# Fitting an antibody to the strands of a YabP/YqfC protein

How can one binder satisfy a surface that is greasy in one place and charged in the next? The target, a YabP/YqfC family sporulation protein from Bacillota, poses this problem with strands bearing phenylalanines and valines near arginines and acidic residues. A partner has to cover the nonpolar groups while compensating the polar ones for any water they lose.

Target sequence: MQNEIRQSILTLENQSRLALTGVERVDSFSDREIRLTVGGKKARIEGSKLKVLSFSEGSGNFTASGNVDSIRFSQTVKGASHLFK

Starting antibody Fv: VH: DVQLQESGPSLVKPSQTLSLTCSVTGDSITSEKWSWIRKFPGNRLEYMGYVDDDGDTEYNPSLKSRISITRDTSKNQYYLDLNSVTTEDTATYYCANVYRYYWGQGTLVTVSA VL: DIVLTQSPATLSVTPGNSVSLSCRASQSVLNFLHWYQQKSHESPRLLIKYASSRASGIPSRFSGSGSGTDFTLSINSVETEDFGMYFCQQGFSGLATFGGGTKLEIK

Modelled complex:
Amino acid sequence: MQNEIRQSILTLENQSRLALTGVERVDSFSDREIRLTVGGKKARIEGSKLKVLSFSEGSGNFTASGNVDSIRFSQTVKGASHLFK
Amino acid sequence: DVQLQESGPSLVKPSQTLSLTCSVTGDSITSEKWSWIRKFPGNRLEYMGYVDDDGDTEYNPSLKSRISITRDTSKNQYYLDLNSVTTEDTATYYCANVYRYYWGQGTLVTVSA
Amino acid sequence: DIVLTQSPATLSVTPGNSVSLSCRASQSVLNFLHWYQQKSHESPRLLIKYASSRASGIPSRFSGSGSGTDFTLSINSVETEDFGMYFCQQGFSGLATFGGGTKLEIK
Repeated sequence: MQNEIRQSILTLENQSRLALTGVERVDSFSDREIRLTVGGKKARIEGSKLKVLSFSEGSGNFTASGNVDSIRFSQTVKGASHLFK
Repeated sequence: DVQLQESGPSLVKPSQTLSLTCSVTGDSITSEKWSWIRKFPGNRLEYMGYVDDDGDTEYNPSLKSRISITRDTSKNQYYLDLNSVTTEDTATYYCANVYRYYWGQGTLVTVSA
Repeated sequence: DIVLTQSPATLSVTPGNSVSLSCRASQSVLNFLHWYQQKSHESPRLLIKYASSRASGIPSRFSGSGSGTDFTLSINSVETEDFGMYFCQQGFSGLATFGGGTKLEIK
């Protein structure tokens, strides 16, 4: 646990193509919202016509397309959901 | 360690409401999607629905008019209510989180006169 | 709704032989396809996540392959403890759905 080093890189091209590294889990998605776990934090992507293109669980590489309206990162997923509201 | 445990009656009469409780320890039910899944006697699994970290629900369309999933965050429990049951609802009921791959032990519920 | 079709429904095998179980999705699920084993009176046990990643503690004789619509679970040199039900599950779109299962039984 002491040596967990996490790096994630977000690339957003023309607000329509998204790539994110360091993704641990895809928690859910729809055409309007994608929820991910990245470095122990919750990431929420909101938009329209969202489509997951790829996810490699081993490398943590995640890609999606669509109209991205917002990308939000918040505290750890564990026991902290009340803090999102 | 996260553990899920189902509880409730093992026998329900037709037309009644089947009510089950899932008790969760080791994680908060306000942080993920928490589900009910059932396995019929022929080994078919059916995802019934979930309640999420916002308290929102999504249900299997085949059950939509009969199912309700609720939660009590102070007890760290979530619940299944299935109305108007028939013998076709006889199954083993599991609480689960399929995103973290947690499953309860399952509880057999028989619907019989 | 994404329908998962598993085949065969039943597979009889002599221990020591290898088998492959098929799961086909009605539309692409990318690699969001997971495999579970379920023995009588037990909860489902995760074997493979994301099509090919073995879950912790799962013997290396289990492997998964495929992407999109066609997926395979392979068991190399089946052991007597492997008999039971196998289910695929998609976590790609909408509510999770499960295949109809393959029963692996002793020949």

The structures and binding effects described here, however plausible, are computed rather than measured. Numbering is sequential along each chain.

At the start, heavy-chain E32, D53 and D54 form salt bridges with the target's arginines R25, R35 and R44, while light-chain F32 sits against target V26, F29, V52 and F55. Each mutant is made from, and compared with, the best design so far, called the reference.

## The light-chain loops and the nonpolar patch

What does light-chain F92→P do? It is predicted to be advantageous, and this mutant becomes the reference. Phenylalanine touches only target F29, whereas proline lies along V26, D27, S28 and F29 and makes a backbone hydrogen bond with F29. Light-chain S93 also reaches F29, although heavy-chain Y99 loosens from target D27 and S28. Proline restricts its own backbone, so it may hold the loop in a shape that suits the strand.

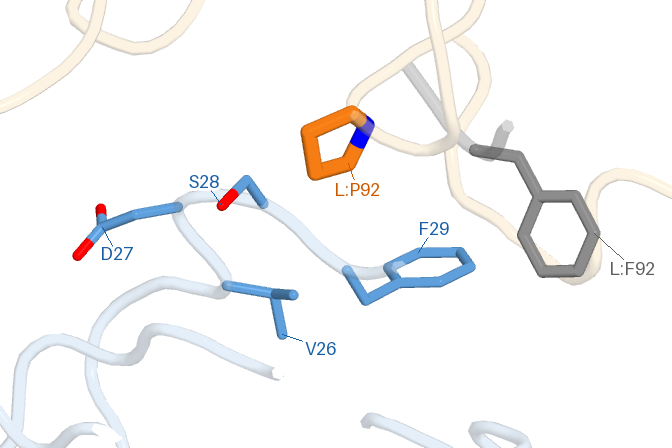
Light-chain F92→P beside target V26 to F29, with the old binder laid onto the new pose, the old side chain gray, the new one orange and target residues blue. The close-ups each come from a single predicted structure, whose polar contacts are dashed; the discussion ignores those that don't recur across predictions.

How does heavy-chain R100→Y + light-chain L30→V + F32→H + S53→T fare? Predicted affinity decreases sharply, and the reference stands. The mutant cannot be placed reliably, so only the old contacts offer clues. A polar histidine may suit the nonpolar patch less well than light-chain F32, but the other replacements also alter residues touching target R25, V52 and E57.

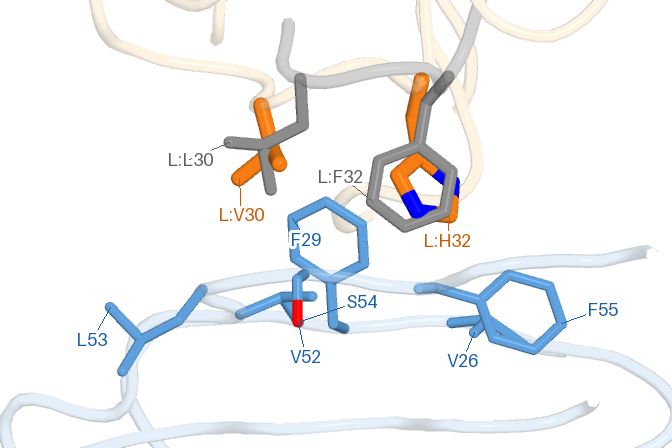
Light-chain F32→H + L30→V near target V26, F29, V52 and F55.

What follows from heavy-chain Y99→P + light-chain Y50→L + G91→Q + S93→K? The result is a predicted gain, and all four are carried forward. Heavy-chain P99 rests on target D27, which the tyrosine only grazes. Light-chain L50 still covers target F55 and E57, K93 stays against F29, and Q91 has no lasting partner. Hydrogen bonds from light-chain Y50 to target V26 and from light-chain S53 to E57 disappear, so the contacts do not clearly explain the gain.

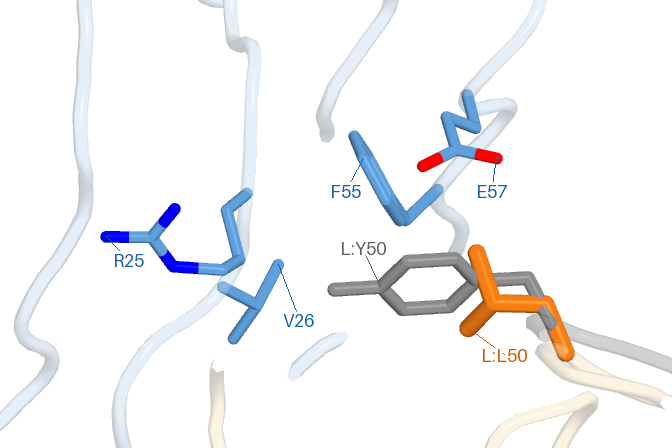
Light-chain Y50→L among target R25, V26, F55 and E57.

What about heavy-chain D52→N + R100→L + light-chain L30→I + P92→R? This is predicted to be very damaging and is dropped. No dependable complex emerges. The replacements remove both the charge that pairs heavy-chain D52 with target R35 and the proline lying along the strand, and either could matter, as could losing heavy-chain R100.

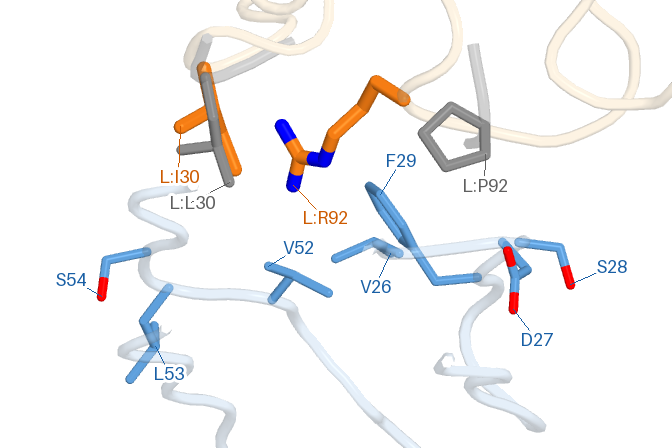
Light-chain P92→R + L30→I, laid onto the earlier pose, near target V26 to F29 and V52.

## The basic patch and the rim of the site

Does heavy-chain S31→D + D53→Y + light-chain K93→R help or hurt? It is expected to hurt, so the reference stays. Heavy-chain D31 gains salt bridges to target K42 and K78, but Y53 trades those with R35 and R44 for packing against K42. Heavy-chain D54 also loses target R44, and heavy-chain K33 loses target S28, while light-chain R93 remains on F29. The new charge pairs apparently do not repay the disruption.

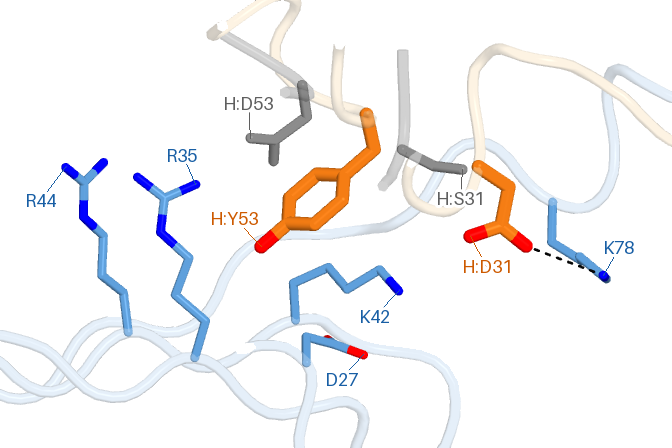
Heavy-chain D53→Y + S31→D with target R35, K42, R44 and K78.

And light-chain L30→I alone? It is predicted to be tolerated, with little change, and is not adopted. Both isomers lean on target V52, which seems indifferent to where the side chain branches.

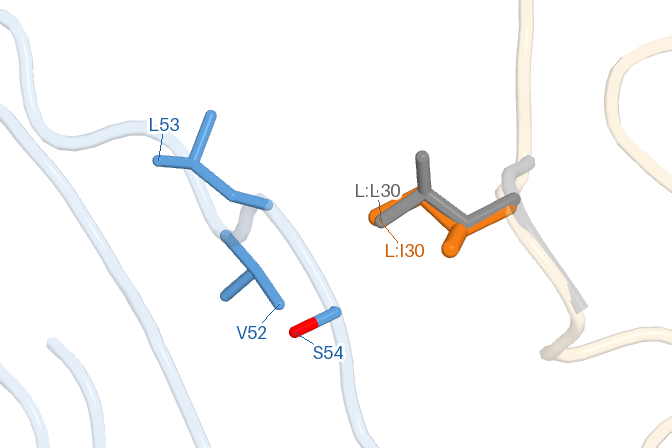
Light-chain L30→I beside target V52, L53 and S54.

## The F29 strand and its neighbors

What happens with light-chain S53→G + K93→G + G94→V? There is a large predicted loss, and the reference is kept. The binder shifts, and the backbone hydrogen bond to target F29 passes from light-chain position 94 to 93. V94 only brushes the target, P92 leaves target V26 and D27, and position 53 gives up a faint contact with E57. Moving the glycine may change how the loop aligns with the strand.

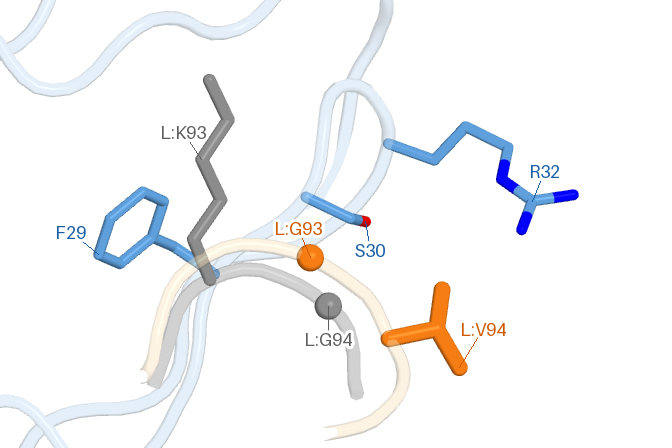
Light-chain K93→G + G94→V near target F29, S30 and R32.

Where does heavy-chain P99→N + light-chain P92→T + K93→F lead? It is strongly disfavored by the calculation and is discarded. Its binding geometry is uncertain. Removing both prolines could loosen the loops that meet target D27, though a role for the new phenylalanine cannot be excluded.

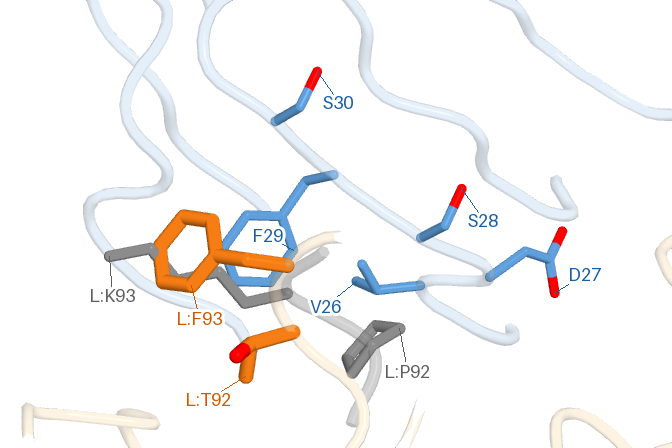
Light-chain P92→T + K93→F along target V26 to S30.

How about heavy-chain K33→R + D53→E + light-chain P92→Y + K93→G? Predicted affinity decreases greatly, leaving the reference in place. Heavy-chain R33 retains the hydrogen bond to target S28, and E53 pairs with R35 but not R44. Light-chain Y92 touches only target F29, G93 hardly reaches it, and the backbone hydrogen bonds from positions 92 and 94 vanish. That lost pairing is a plausible cause.

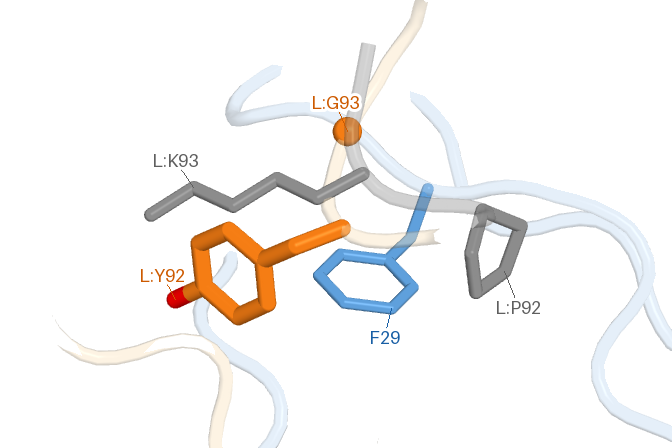
Light-chain P92→Y + K93→G at target F29, with the old binder laid onto the new pose.

What is the effect of heavy-chain D54→N? Predicted affinity is essentially unchanged, and D54 stays. Its salt bridge with target R44 fades to a glancing contact. Exposed charge pairs compete with water, which may be why this one seems dispensable.

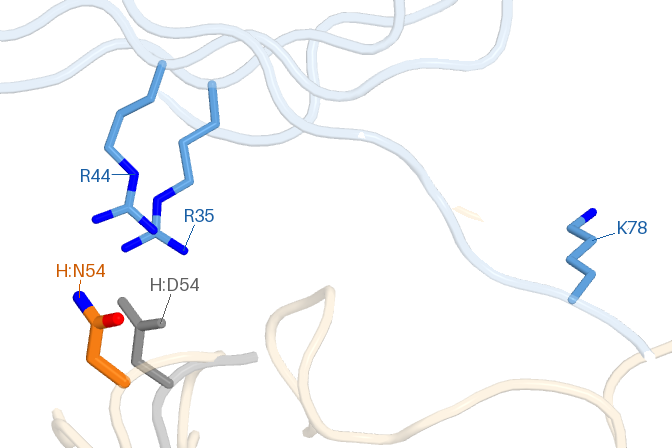
Heavy-chain D54→N near target R35, R44 and K78.

What comes of heavy-chain S28→L + light-chain L30→G + P92→V + K93→L? The mutant is expected to hurt binding badly and is set aside. With no trustworthy placement, the reasons are conjecture. Glycine lacks a side chain to cover target V52, and valine cannot constrain the loop as proline does. Heavy-chain S28 has little contact to lose.

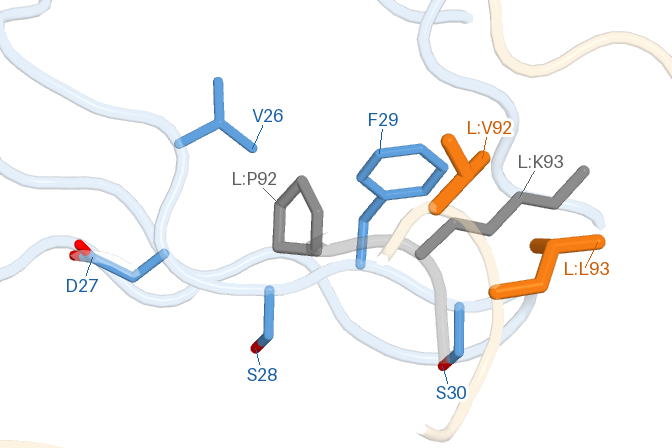
Light-chain P92→V + K93→L, laid onto the earlier pose, beside target V26 to S30.

How does heavy-chain K33→R + D53→E + light-chain L30→I compare? It is favored by the calculation and becomes the reference. Heavy-chain R33 keeps the hydrogen bond to target S28, E53 holds R35 while releasing R44, and light-chain I30 stays on V52. These contacts give no obvious reason for the gain. Since I30 alone is neutral, the heavy-chain pair probably contributes, which also suggests that the earlier loss with this pair comes from light-chain P92→Y + K93→G.

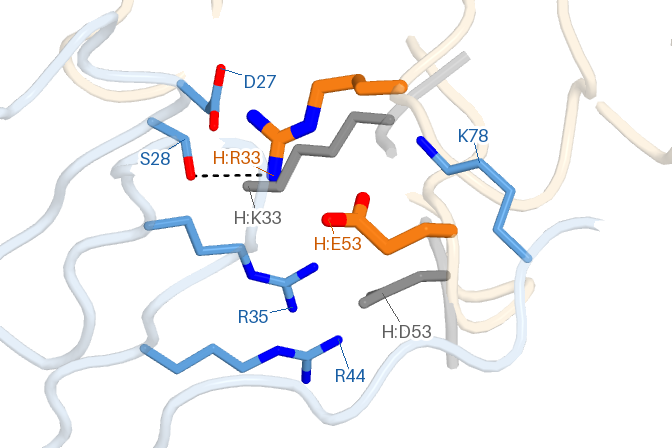
Heavy-chain K33→R + D53→E with target D27, S28, R35 and R44.

What does light-chain G94→V do by itself? It is predicted to be severely damaging, and glycine is retained. The backbone hydrogen bond with target F29 survives, so the contacts do not account for the loss. Perhaps the loop needs backbone angles, or a close approach, that a branched side chain makes costly.

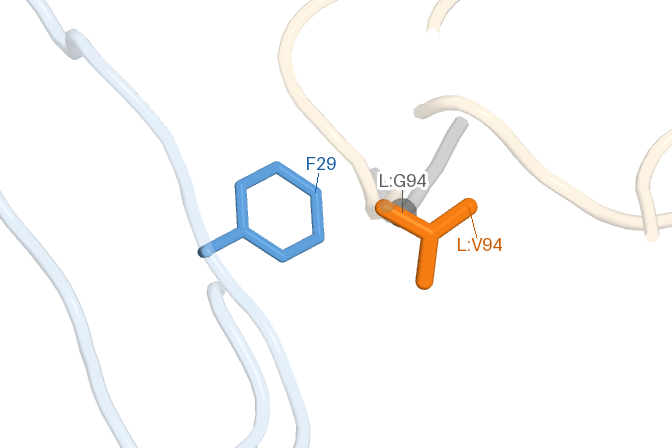
Light-chain G94→V next to target F29.

And heavy-chain R33→K + D52→Y + light-chain G94→T? This brings a predicted loss and is not kept. Heavy-chain Y52 lies against target S28 and R35 without the former salt bridge, and K33 bonds to the D27 backbone instead of S28. Heavy-chain D56 picks up R35 and R44, while light-chain L50 leaves target F55. Light-chain T94 preserves the bond to F29 but branches like valine, so it may share the blame.

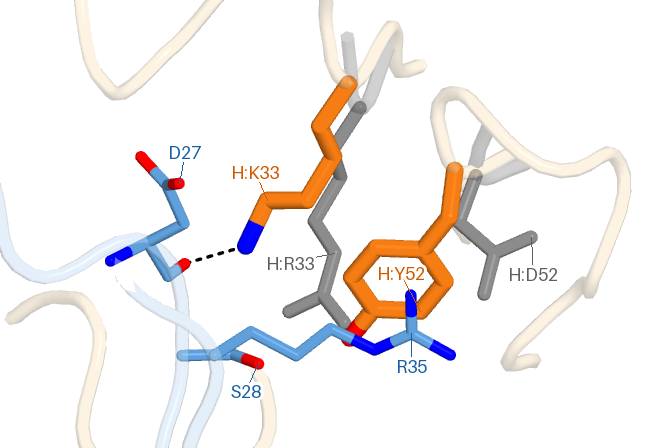
Heavy-chain R33→K + D52→Y near target D27, S28 and R35.

## Around target F55 and R25

What changes with light-chain N31→I? The replacement is predicted to be tolerated, with no clear gain, so N31 remains. A hydrogen bond to the target F55 backbone gives way to nonpolar contact with that residue, while light-chain L50 loses touch with it. These effects may roughly cancel.

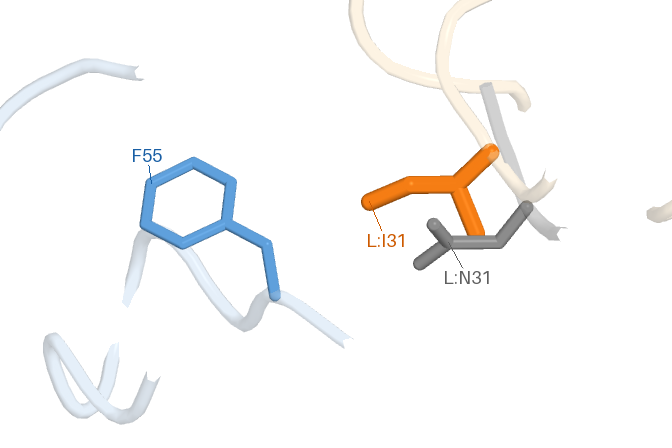
Light-chain N31→I beside target F55.

How does the site respond to heavy-chain S31→Y + D52→R + R100→E + light-chain L50→W? Predicted affinity decreases steeply, and none is adopted. Heavy-chain R52 puts a positive charge beside target R35, E100 loses R25, and in the shifted complex E53 and D54 abandon their arginine partners. Heavy-chain Y31 finds target V77 and K78, and light-chain W50 still covers F55 and E57. The charge reversals are reasonable suspects.

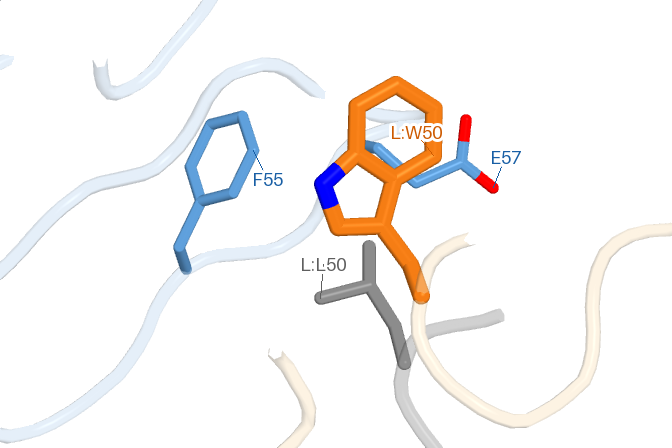
Light-chain L50→W with target F55 and E57.

What if the only replacement is heavy-chain R100→N? It is disfavored by the calculation, so arginine stays. R100 lies against target R25 despite their like charges, whereas asparagine finds no stable contact. The binder moves, and heavy-chain E53 and D54 lose their salt bridges with R35. Arginines can stack their flat ends, and such packing may help orient the heavy chain.

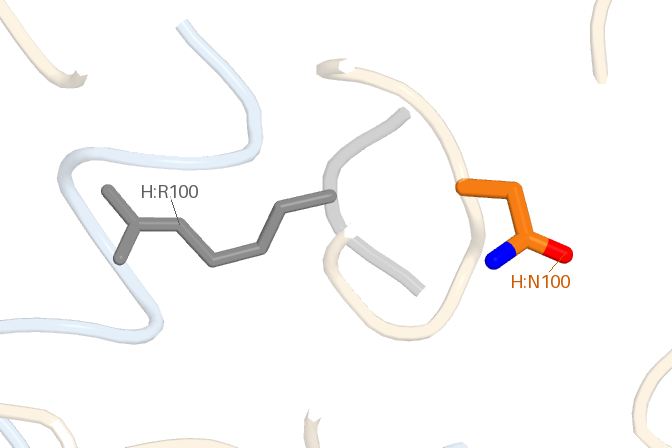
Heavy-chain R100→N, with the old binder laid onto the new pose and no target residue close enough to draw.

What results from heavy-chain D54→E + light-chain L50→G + P92→D + K93→R? It is a large predicted loss, and the reference holds. The complex cannot be modelled with confidence. Glycine removes the side chain covering target F55 and E57, and aspartate substitutes a negative charge for proline near target D27, but their effects cannot be separated from the others.

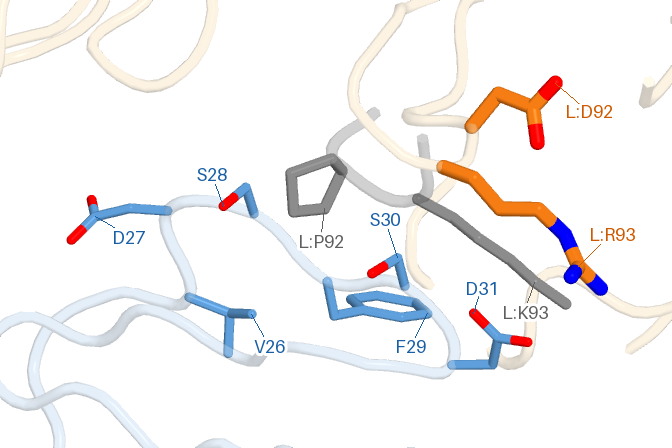
Light-chain P92→D + K93→R, laid onto the earlier pose, along target V26 to D31.

## The whole interface

The best design overall is: VH: DVQLQESGPSLVKPSQTLSLTCSVTGDSITSERWSWIRKFPGNRLEYMGYVDEDGDTEYNPSLKSRISITRDTSKNQYYLDLNSVTTEDTATYYCANVPRYYWGQGTLVTVSA VL: DIVLTQSPATLSVTPGNSVSLSCRASQSVINFLHWYQQKSHESPRLLIKLASSRASGIPSRFSGSGSGTDFTLSINSVETEDFGMYFCQQQPKGLATFGGGTKLEIK

It carries heavy-chain K33→R + D53→E + Y99→P and light-chain L30→I + Y50→L + G91→Q + F92→P + S93→K. The calculation strongly favors it over the start and models its interface with confidence.

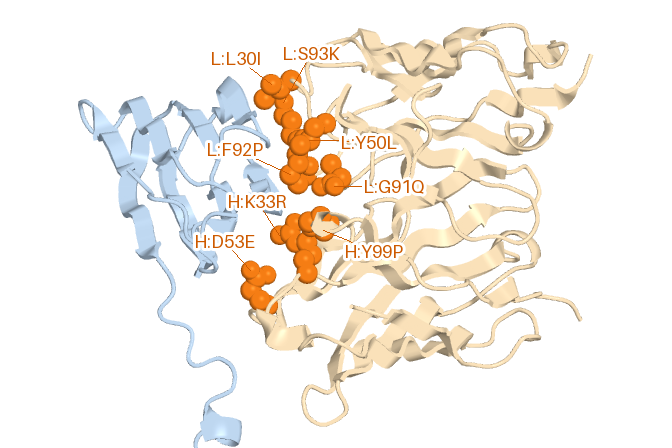
The final complex, with the target pale blue, the binder pale orange and side chains that differ from the start as orange spheres.

What, then, does this target want? The predictions favor a light-chain loop that pairs its backbone with target F29, using proline at 92 and glycine at 94, each supported by a single replacement. Around it they favor nonpolar cover, with light-chain F32 on the hydrophobic patch, leucine or isoleucine at 30 against target V52, and leucine at 50 against F55, although the evidence for 32 and 50 comes only from combinations. Light-chain position 31 accepts asparagine or isoleucine.

On the heavy chain, the predictions favor R100 against target R25, a hydrogen-bond donor at 33 for target S28, and acidic residues at 52 and 53 facing R35, with R33 and E53 the best pairing seen. The charge at 54 appears optional. They disfavor branched residues at light-chain 94, and every combination tried that removes light-chain P92 or the negative charge at heavy-chain 52 or 53. They also caution against removing heavy-chain R100 merely because it sits beside another arginine.